# Designing a minibinder for a Streptomyces SsgA family protein

Our target is an SsgA family sporulation/cell division regulator from Streptomyces.

Target sequence: MTTVEQDEPRAAVPDEQDARPIDVAQVDADTAWALEIRFDVPDRPTIDVRTLRIAGALNLLVREGLGEENPDFRALHREADGLLKIDTSALTDTQAYDHCRALARIARTFCLVYSRTRRHH

Starting binder: GLSDEEILEKLINKLVKAGLIDESDDSIDSLKKIKKSIKDEEERKRLLNPIADFFIEQLAEQGGLEYLIDLEANRDKEASKAIEFILQ

Backbone model:
Amino acid sequence: MTTVEQDEPRAAVPDEQDARPIDVAQVDADTAWALEIRFDVPDRPTIDVRTLRIAGALNLLVREGLGEENPDFRALHREADGLLKIDTSALTDTQAYDHCRALARIARTFCLVYSRTRRHH
Amino acid sequence: GLSDEEILEKLINKLVKAGLIDESDDSIDSLKKIKKSIKDEEERKRLLNPIADFFIEQLAEQGGLEYLIDLEANRDKEASKAIEFILQ
């Protein structure tokens, strides 16, 4: 039986072409950096680079539709949306660091749920 | 898993390494001194927020993923409770 050749591929094209694999190792590294105990503010360019990567990963993780049956996890989806909308260019270095840490906590939690759903426990 | 007291001990060790409290038998009193000496709300947040984060991180390691989800969904409340517990 020959697979039908179709000139009308429509069902998956835009969303699947935009969905890149989530780099779990990079998320783990960036969130671990952000959540390390520090009593000073790291340099702003480093905060900005880590924030950009964490935010990018979190955008992908949100699109996975994780944990929608759990009211607590739905609350985390709302928090993620709020954090992702913040314009970091107007923030002080302290505020940018706090924002990066908040993103990291959420992204770590999403990434853990993502990883569990992809393998048996 | 670690008890709340064991988590506090690990936190005290980190604070000693950061130079924020002295290595003394009265480590709890040293934490209370940090609380009393912080008059600037922003500086207080800068010192206490990482402390609360560390405490919550240790609890999350013990409780597994569902516990972490609950903690993060209630993060502000849990951070406040952690700070009160640590500094009582």

Every structure and outcome here is a computed prediction, untested by experiment.

## 1. A proline and three helix 4 positions

The Pro50Gln, Leu65Ile, Leu68Gln and Glu72Thr candidate is predicted to bind more strongly than the starting binder. Where proline rested on target Phe39, binder Gln50 hydrogen-bonds to the backbone of target Arg38. Ile65 keeps leucine's patch on the target, Leu112, Val113 and Arg116, while Gln68 shifts from target Thr109 to Leu112.

Thr72 trades salt bridges with target Arg105 and Arg108 for a hydrogen bond to Thr109. The new hydrogen bonds may help, though we cannot divide the credit. All four substitutions enter the running best.

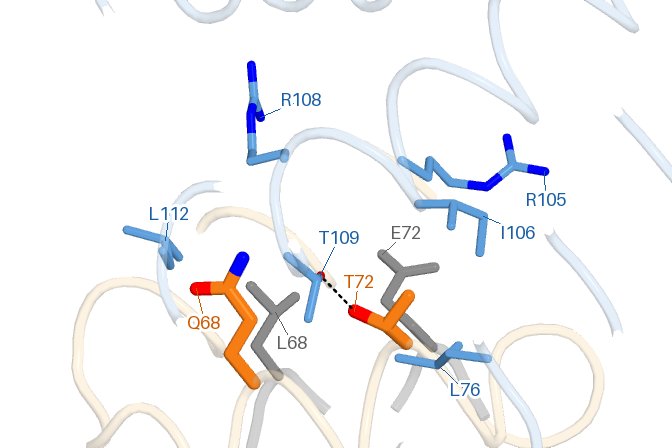
Glu72Thr and Leu68Gln, old side chains gray and new ones orange, with target Leu76, Thr109 and Leu112 in blue. Throughout, dashed lines are the polar contacts of just the one model drawn; the discussion ignores those that don't recur across predictions.

## 2. An isomer and a charge reversal

Here's the takeaway for Ile51Leu with Glu66Lys: predicted binding improves. In helix 3, Leu51 settles against target Ile37, which isoleucine only grazed, and binder Ile34 and Leu47 replace Ile38 against target Phe39. Lys66 gives up a salt bridge to target Arg116 and a hydrogen bond to Asn70, so better hydrophobic packing is the likelier explanation. We carry both forward.

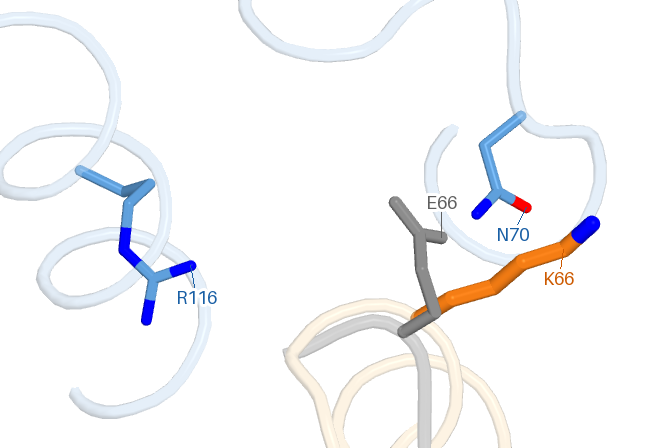
Glu66Lys beside target Asn70 and Arg116.

## 3. Three charges and a tyrosine

Now take Leu51Glu, Asp53Tyr, Ile65Lys and Ile69Arg. The predicted call: greatly reduced binding, with no reliable placement on the target. Three hydrophobic contact residues become charged, including Ile69, which lay against target Asp72, Phe73 and Val113. Burying charge is probably costly, as is losing Asp53's salt bridges to target Arg101 and Arg105. We stay with candidate 2.

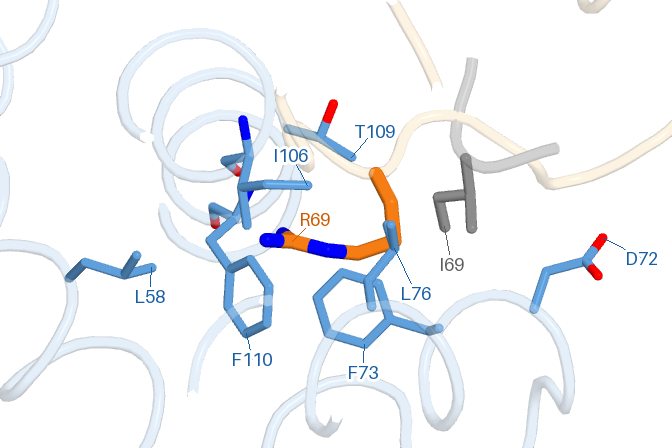
Ile69Arg, overlaid on the earlier pose, near target Asp72, Phe73 and Leu76.

## 4. A loop and helix 3

After Leu20Phe and Glu43Leu, the binder is expected to hold the target more loosely than the running best does. Loop residue 20 still meets target Phe39, which Leu43 merely brushes. But binder Leu15 leaves target Ile37, and Ile34 leaves target Phe39. Perhaps the larger ring disturbs its neighbours. We keep neither.

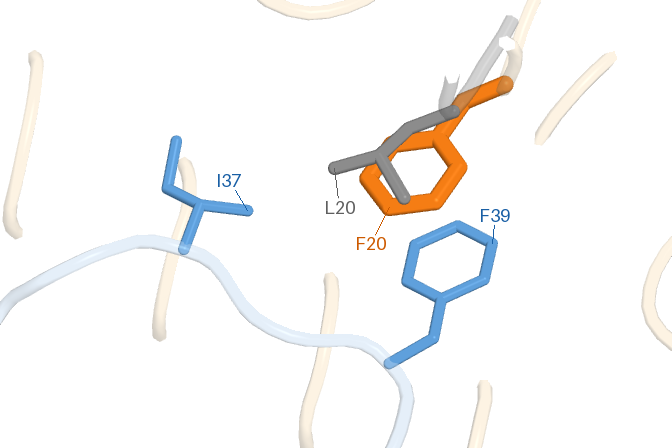
Leu20Phe with target Ile37 and Phe39.

## 5. Pairs in helices 1 and 4

Relative to the running best, Lys14Arg, Leu15Arg, Ala73Tyr and Arg75Leu make the modelled interaction much weaker. No dependable complex emerges, so we reason from the old contacts. Arg15 puts charge where leucine met target Ile37, and Tyr73 may crowd alanine's spot against target Asp72 and Leu76. We discard the set.

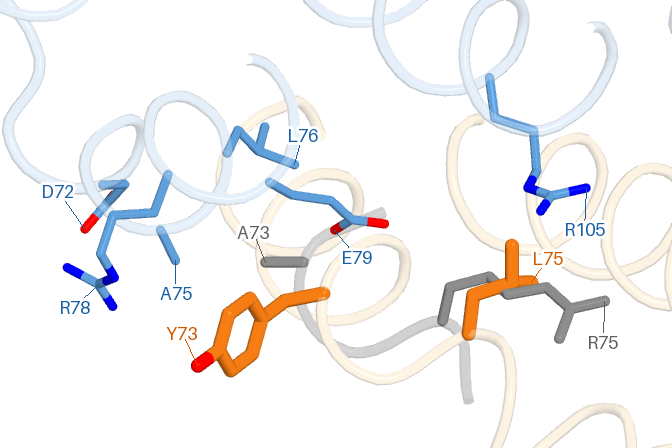
Ala73Tyr and Arg75Leu near target Asp72, Leu76 and Arg105.

## 6. A ring and an amide

Predicted binding after Leu47Phe and Ala73Asn is worse than that of the running best. Phe47 stays on target Phe39, and Asn73 gains a hydrogen bond to the backbone of target Asp72. However, binder Arg46 loses its hydrogen bond to target Phe39, and binder Ile34 and Leu51 lose their packing. Those losses seem to outweigh the gains, and both substitutions go.

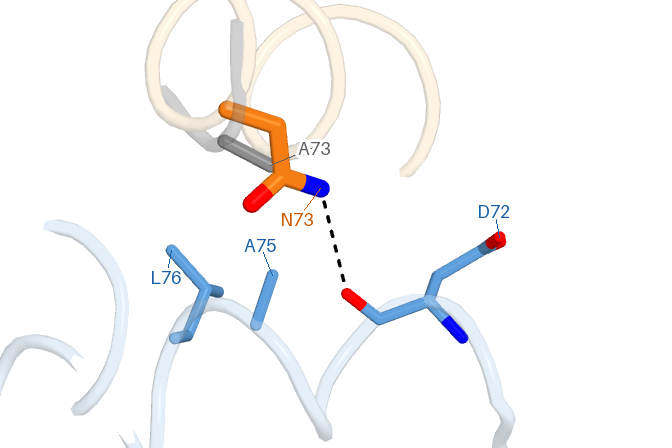
Ala73Asn with target Asp72, Ala75 and Leu76.

## 7. Two positions in helix 4

The Ile65Asp and Arg75Met candidate is expected to bind far more weakly than the running best, and its placement is uncertain. Met75 removes a positive charge near target Arg105, which sounds helpful. But Asp65 offers a short carboxylate to target Leu112 and Val113, probably a poor exchange even with Arg116 nearby. Neither stays.

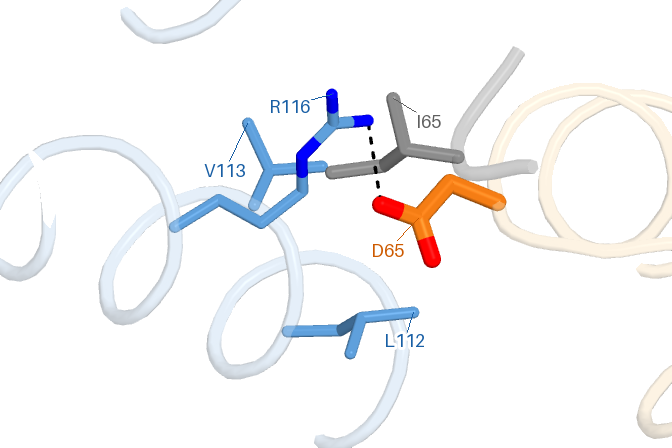
Ile65Asp with target Leu112, Val113 and Arg116.

## 8. An acid and an aromatic

For Gln50Asp with Ile65Phe, the takeaway is that computed binding deteriorates sharply, leaving no trustworthy arrangement. Aspartate is shorter than glutamine and lacks its hydrogen-bond donor, so it may miss the backbone of target Arg38. Phe65 remains hydrophobic but may fit isoleucine's patch badly. We drop both.

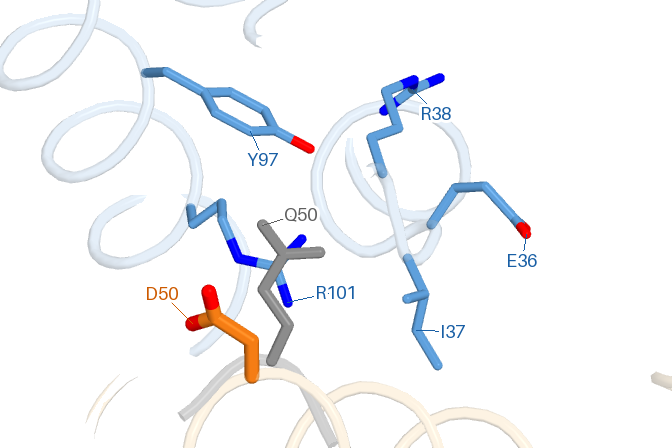
Gln50Asp, overlaid on the earlier pose, near target Arg38 and Arg101.

## 9. Pairs in helices 3 and 4

Next come Arg46Ala, Asp53Thr, Gln68Leu and Ile69Thr. The prediction: a large drop in binding, without a credible complex. Ala46 cannot reproduce arginine's hydrogen bond to target Phe39, Thr53 cannot form salt bridges, and Thr69 offers target Phe73 less hydrophobic surface. Any of these could matter, and the running best stands.

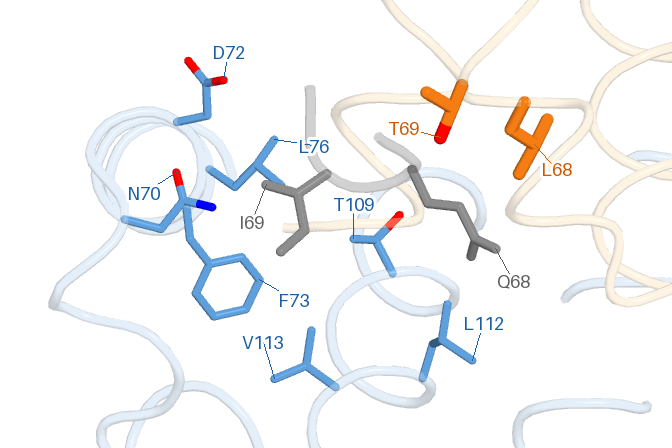
Ile69Thr and Gln68Leu, overlaid on the earlier pose, near target Phe73, Leu112 and Val113.

## 10. Positions 51 and 75

After Leu51Ile and Arg75Phe, the modelled binder grips much more loosely than the running best. Phe75 still lies against target Arg105, now without the like charge, while Ile51 loses steady contact with target Ile37. As in candidate 2, leucine's shape appears to reach better, although neither comparison isolates it. We keep Leu51 and Arg75.

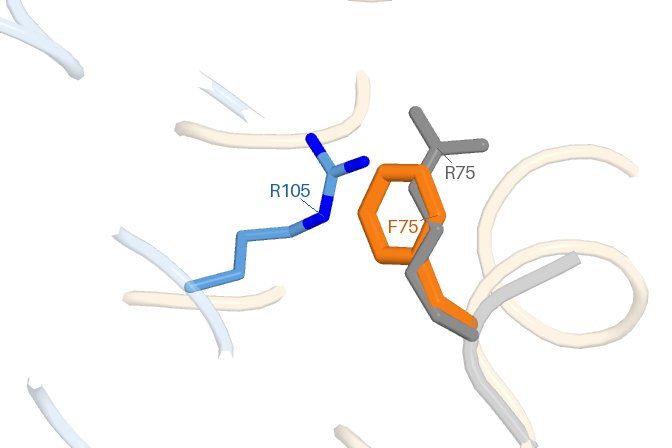
Arg75Phe beside target Arg105.

## 11. Three charged positions and a leucine

Compared with the running best, Arg46Glu, Leu51Met, Glu57Gln and Asp70Val make the predicted interaction far weaker, and its geometry is unresolved. Arginine at position 46 lay against target Asp98, which would probably repel glutamate. Gln57 also forfeits a salt bridge with target Arg108. Removing a like charge near target Asp72 with Val70 does not rescue the set, so we leave it.

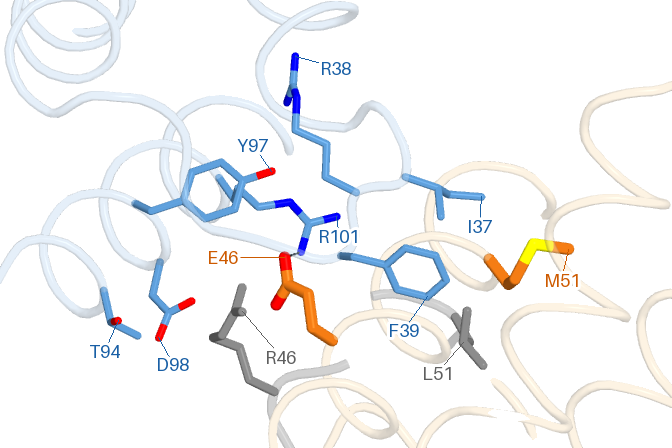
Arg46Glu and Leu51Met near target Ile37, Phe39 and Asp98.

## 12. Positions 4 and 50

With Asp4Ile and Gln50Pro, computed binding is much worse than that of the running best. Position 4 has no steady target contact either way, so suspicion falls on proline, which loses the hydrogen bond to target Arg38. Notice that binder Leu15 and Leu51 also swing from target Ile37 to Phe39, recalling the starting design. We take neither substitution.

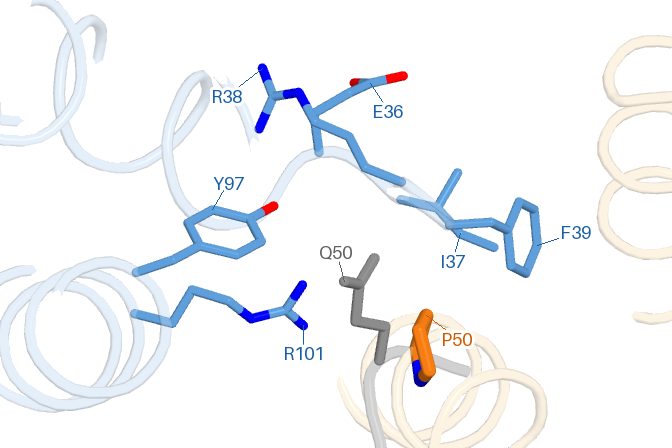
Gln50Pro with target Ile37, Arg38 and Phe39.

## 13. Across three helices

The Leu11Phe, Lys14Leu, Glu57Ser and Lys66Gln candidate is predicted to show far weaker binding than the running best. Leu14 loses both the salt bridge to target Glu36 and the packing against Ile37, Phe11 finds no steady partner, and Ser57 hardly reaches target Arg108. Gln66 gains hydrogen bonds to target Asn70 and Asp72, apparently too little compensation. None goes forward.

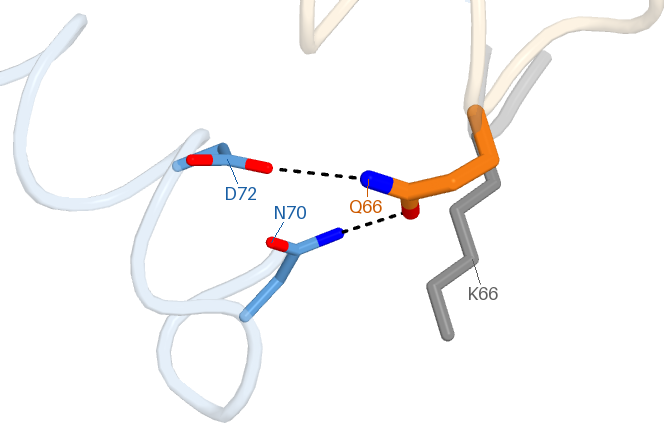
Lys66Gln beside target Asn70 and Asp72.

## 14. One shorter side chain, one longer

The takeaway for Glu57Asp with Ala73Ile is that predicted binding declines. Asp57 preserves the salt bridge to target Arg108. Ile73, though, meets target Ala75 in place of Asp72 and Leu76, and binder Ile69 loses target Val113. The extra bulk may nudge helix 4 out of position. We set both aside.

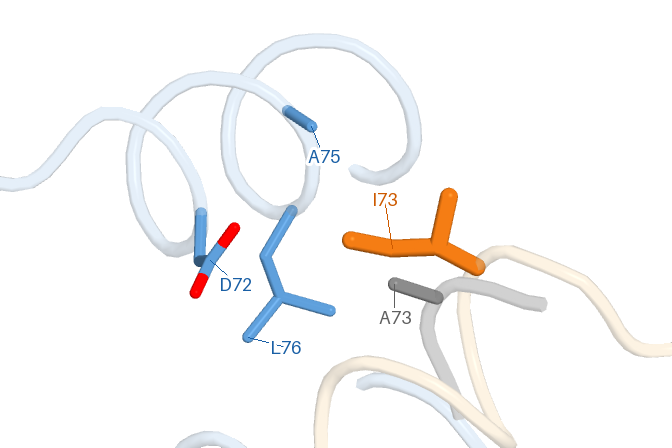
Ala73Ile with target Asp72, Ala75 and Leu76.

## 15. Four scattered positions

Consider Asn13Glu, Leu20Phe, Ile65Ala and Phe85Tyr. The computed call: reduced binding. Positions 13 and 85 make no steady target contact. Little Ala65 retains target Leu112 but loses Val113 and Arg116. Binder Leu15 and Ile34 lose their contacts just as in candidate 4, which points toward the shared Phe20. The running best is unchanged.

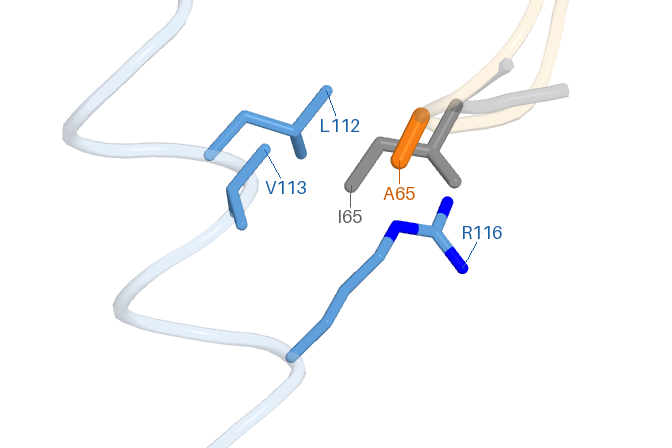
Ile65Ala with target Leu112, Val113 and Arg116.

## 16. Three isoleucines and a glutamate

After Ile34Met, Glu57Ser, Ile65Tyr and Ile69Tyr, the binder's predicted hold is far looser than the running best's, with no clear docking position. Two tyrosines may be too bulky where isoleucines shared target Val113, and Ser57 removes the charge that paired with target Arg108. We pass on all four.

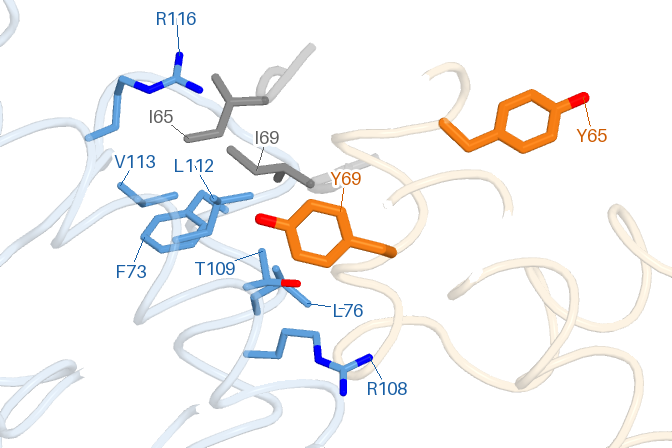
Ile69Tyr and Ile65Tyr, overlaid on the earlier pose, near target Phe73, Leu112 and Val113.

## 17. Three hydrophobic positions and an arginine

Against the running best, Leu47His, Phe54Leu, Ile65Glu and Arg75Gln make the expected interaction much weaker. There is no reliable structure to inspect, but three hydrophobic contacts plausibly suffer together: polar His47 at target Phe39, smaller Leu54 at target Ile37, and charged Glu65 at target Leu112 and Val113. We retain none.

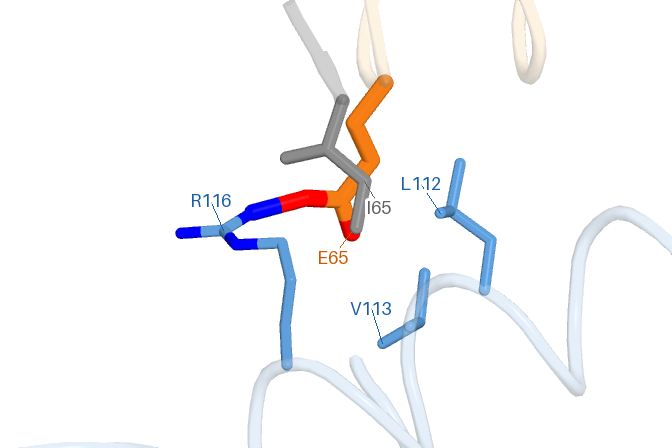
Ile65Glu with target Leu112, Val113 and Arg116.

## 18. Helix 3 charges and position 65

Modelled binding after Arg46Lys, Asp53Asn, Glu57Tyr and Ile65Met is far worse than that of the running best, with no convincing bound position. Lys46 and Met65 preserve charge and hydrophobicity respectively, though not shape. Asn53 and Tyr57 remove the acids facing target Arg101, Arg105 and Arg108, possibly the larger cost. These are dropped too.

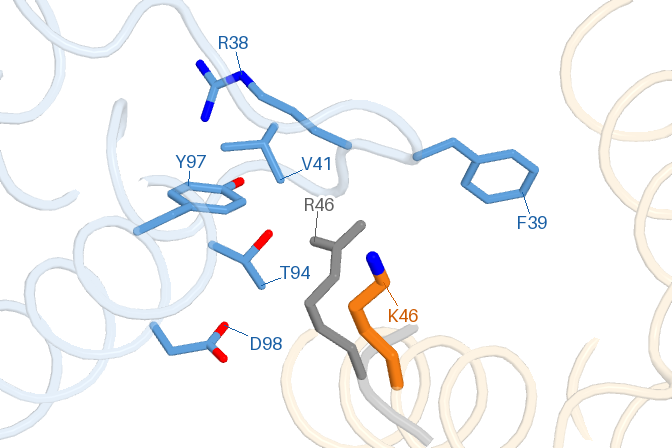
Arg46Lys, overlaid on the earlier pose, near target Phe39 and Asp98.

## What this target wants from a binder

Our overall best is candidate 2, predicted to bind far better than the start, with a confidently modelled interface. It carries Pro50Gln, Ile51Leu, Leu65Ile, Glu66Lys, Leu68Gln and Glu72Thr.

Final binder: GLSDEEILEKLINKLVKAGLIDESDDSIDSLKKIKKSIKDEEERKRLLNQLADFFIEQLAEQGGIKYQIDLTANRDKEASKAIEFILQ

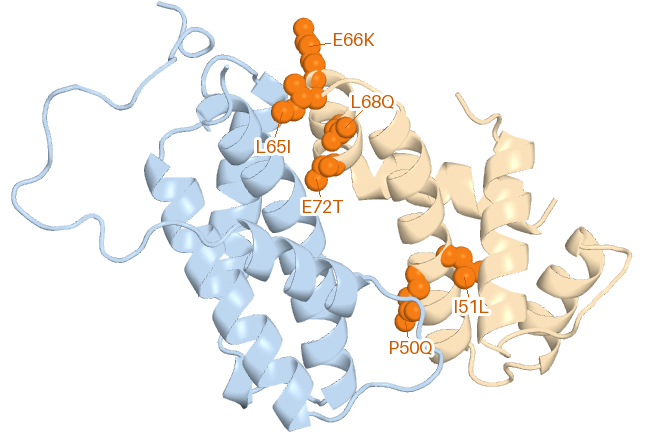
The final complex, target pale blue and binder pale orange, with substituted side chains as orange spheres.

Remember that substitutions always come in groups here, so preferences at single positions are inferences. Around the target's loop residues Ile37 and Phe39, the predictions favor a hydrophobic cradle of binder Leu15, Leu20, Ile34, Leu47, Leu51 and Phe54, with binder Arg46 and Gln50 hydrogen-bonding to that loop's backbone. They also favor complementary charges: binder Lys14 for target Glu36, and binder Asp53 and Glu57 for target Arg101, Arg105 and Arg108.

Along binder helix 4, they favor isoleucines at 65 and 69, Gln68 against target Leu112, a small hydrogen-bonding threonine at 72, and alanine at 73. They argue against proline at 50, extra bulk at 20 or 73, charged or aromatic residues at 65 and 69, and stripping away the salt bridges of helices 1 and 3.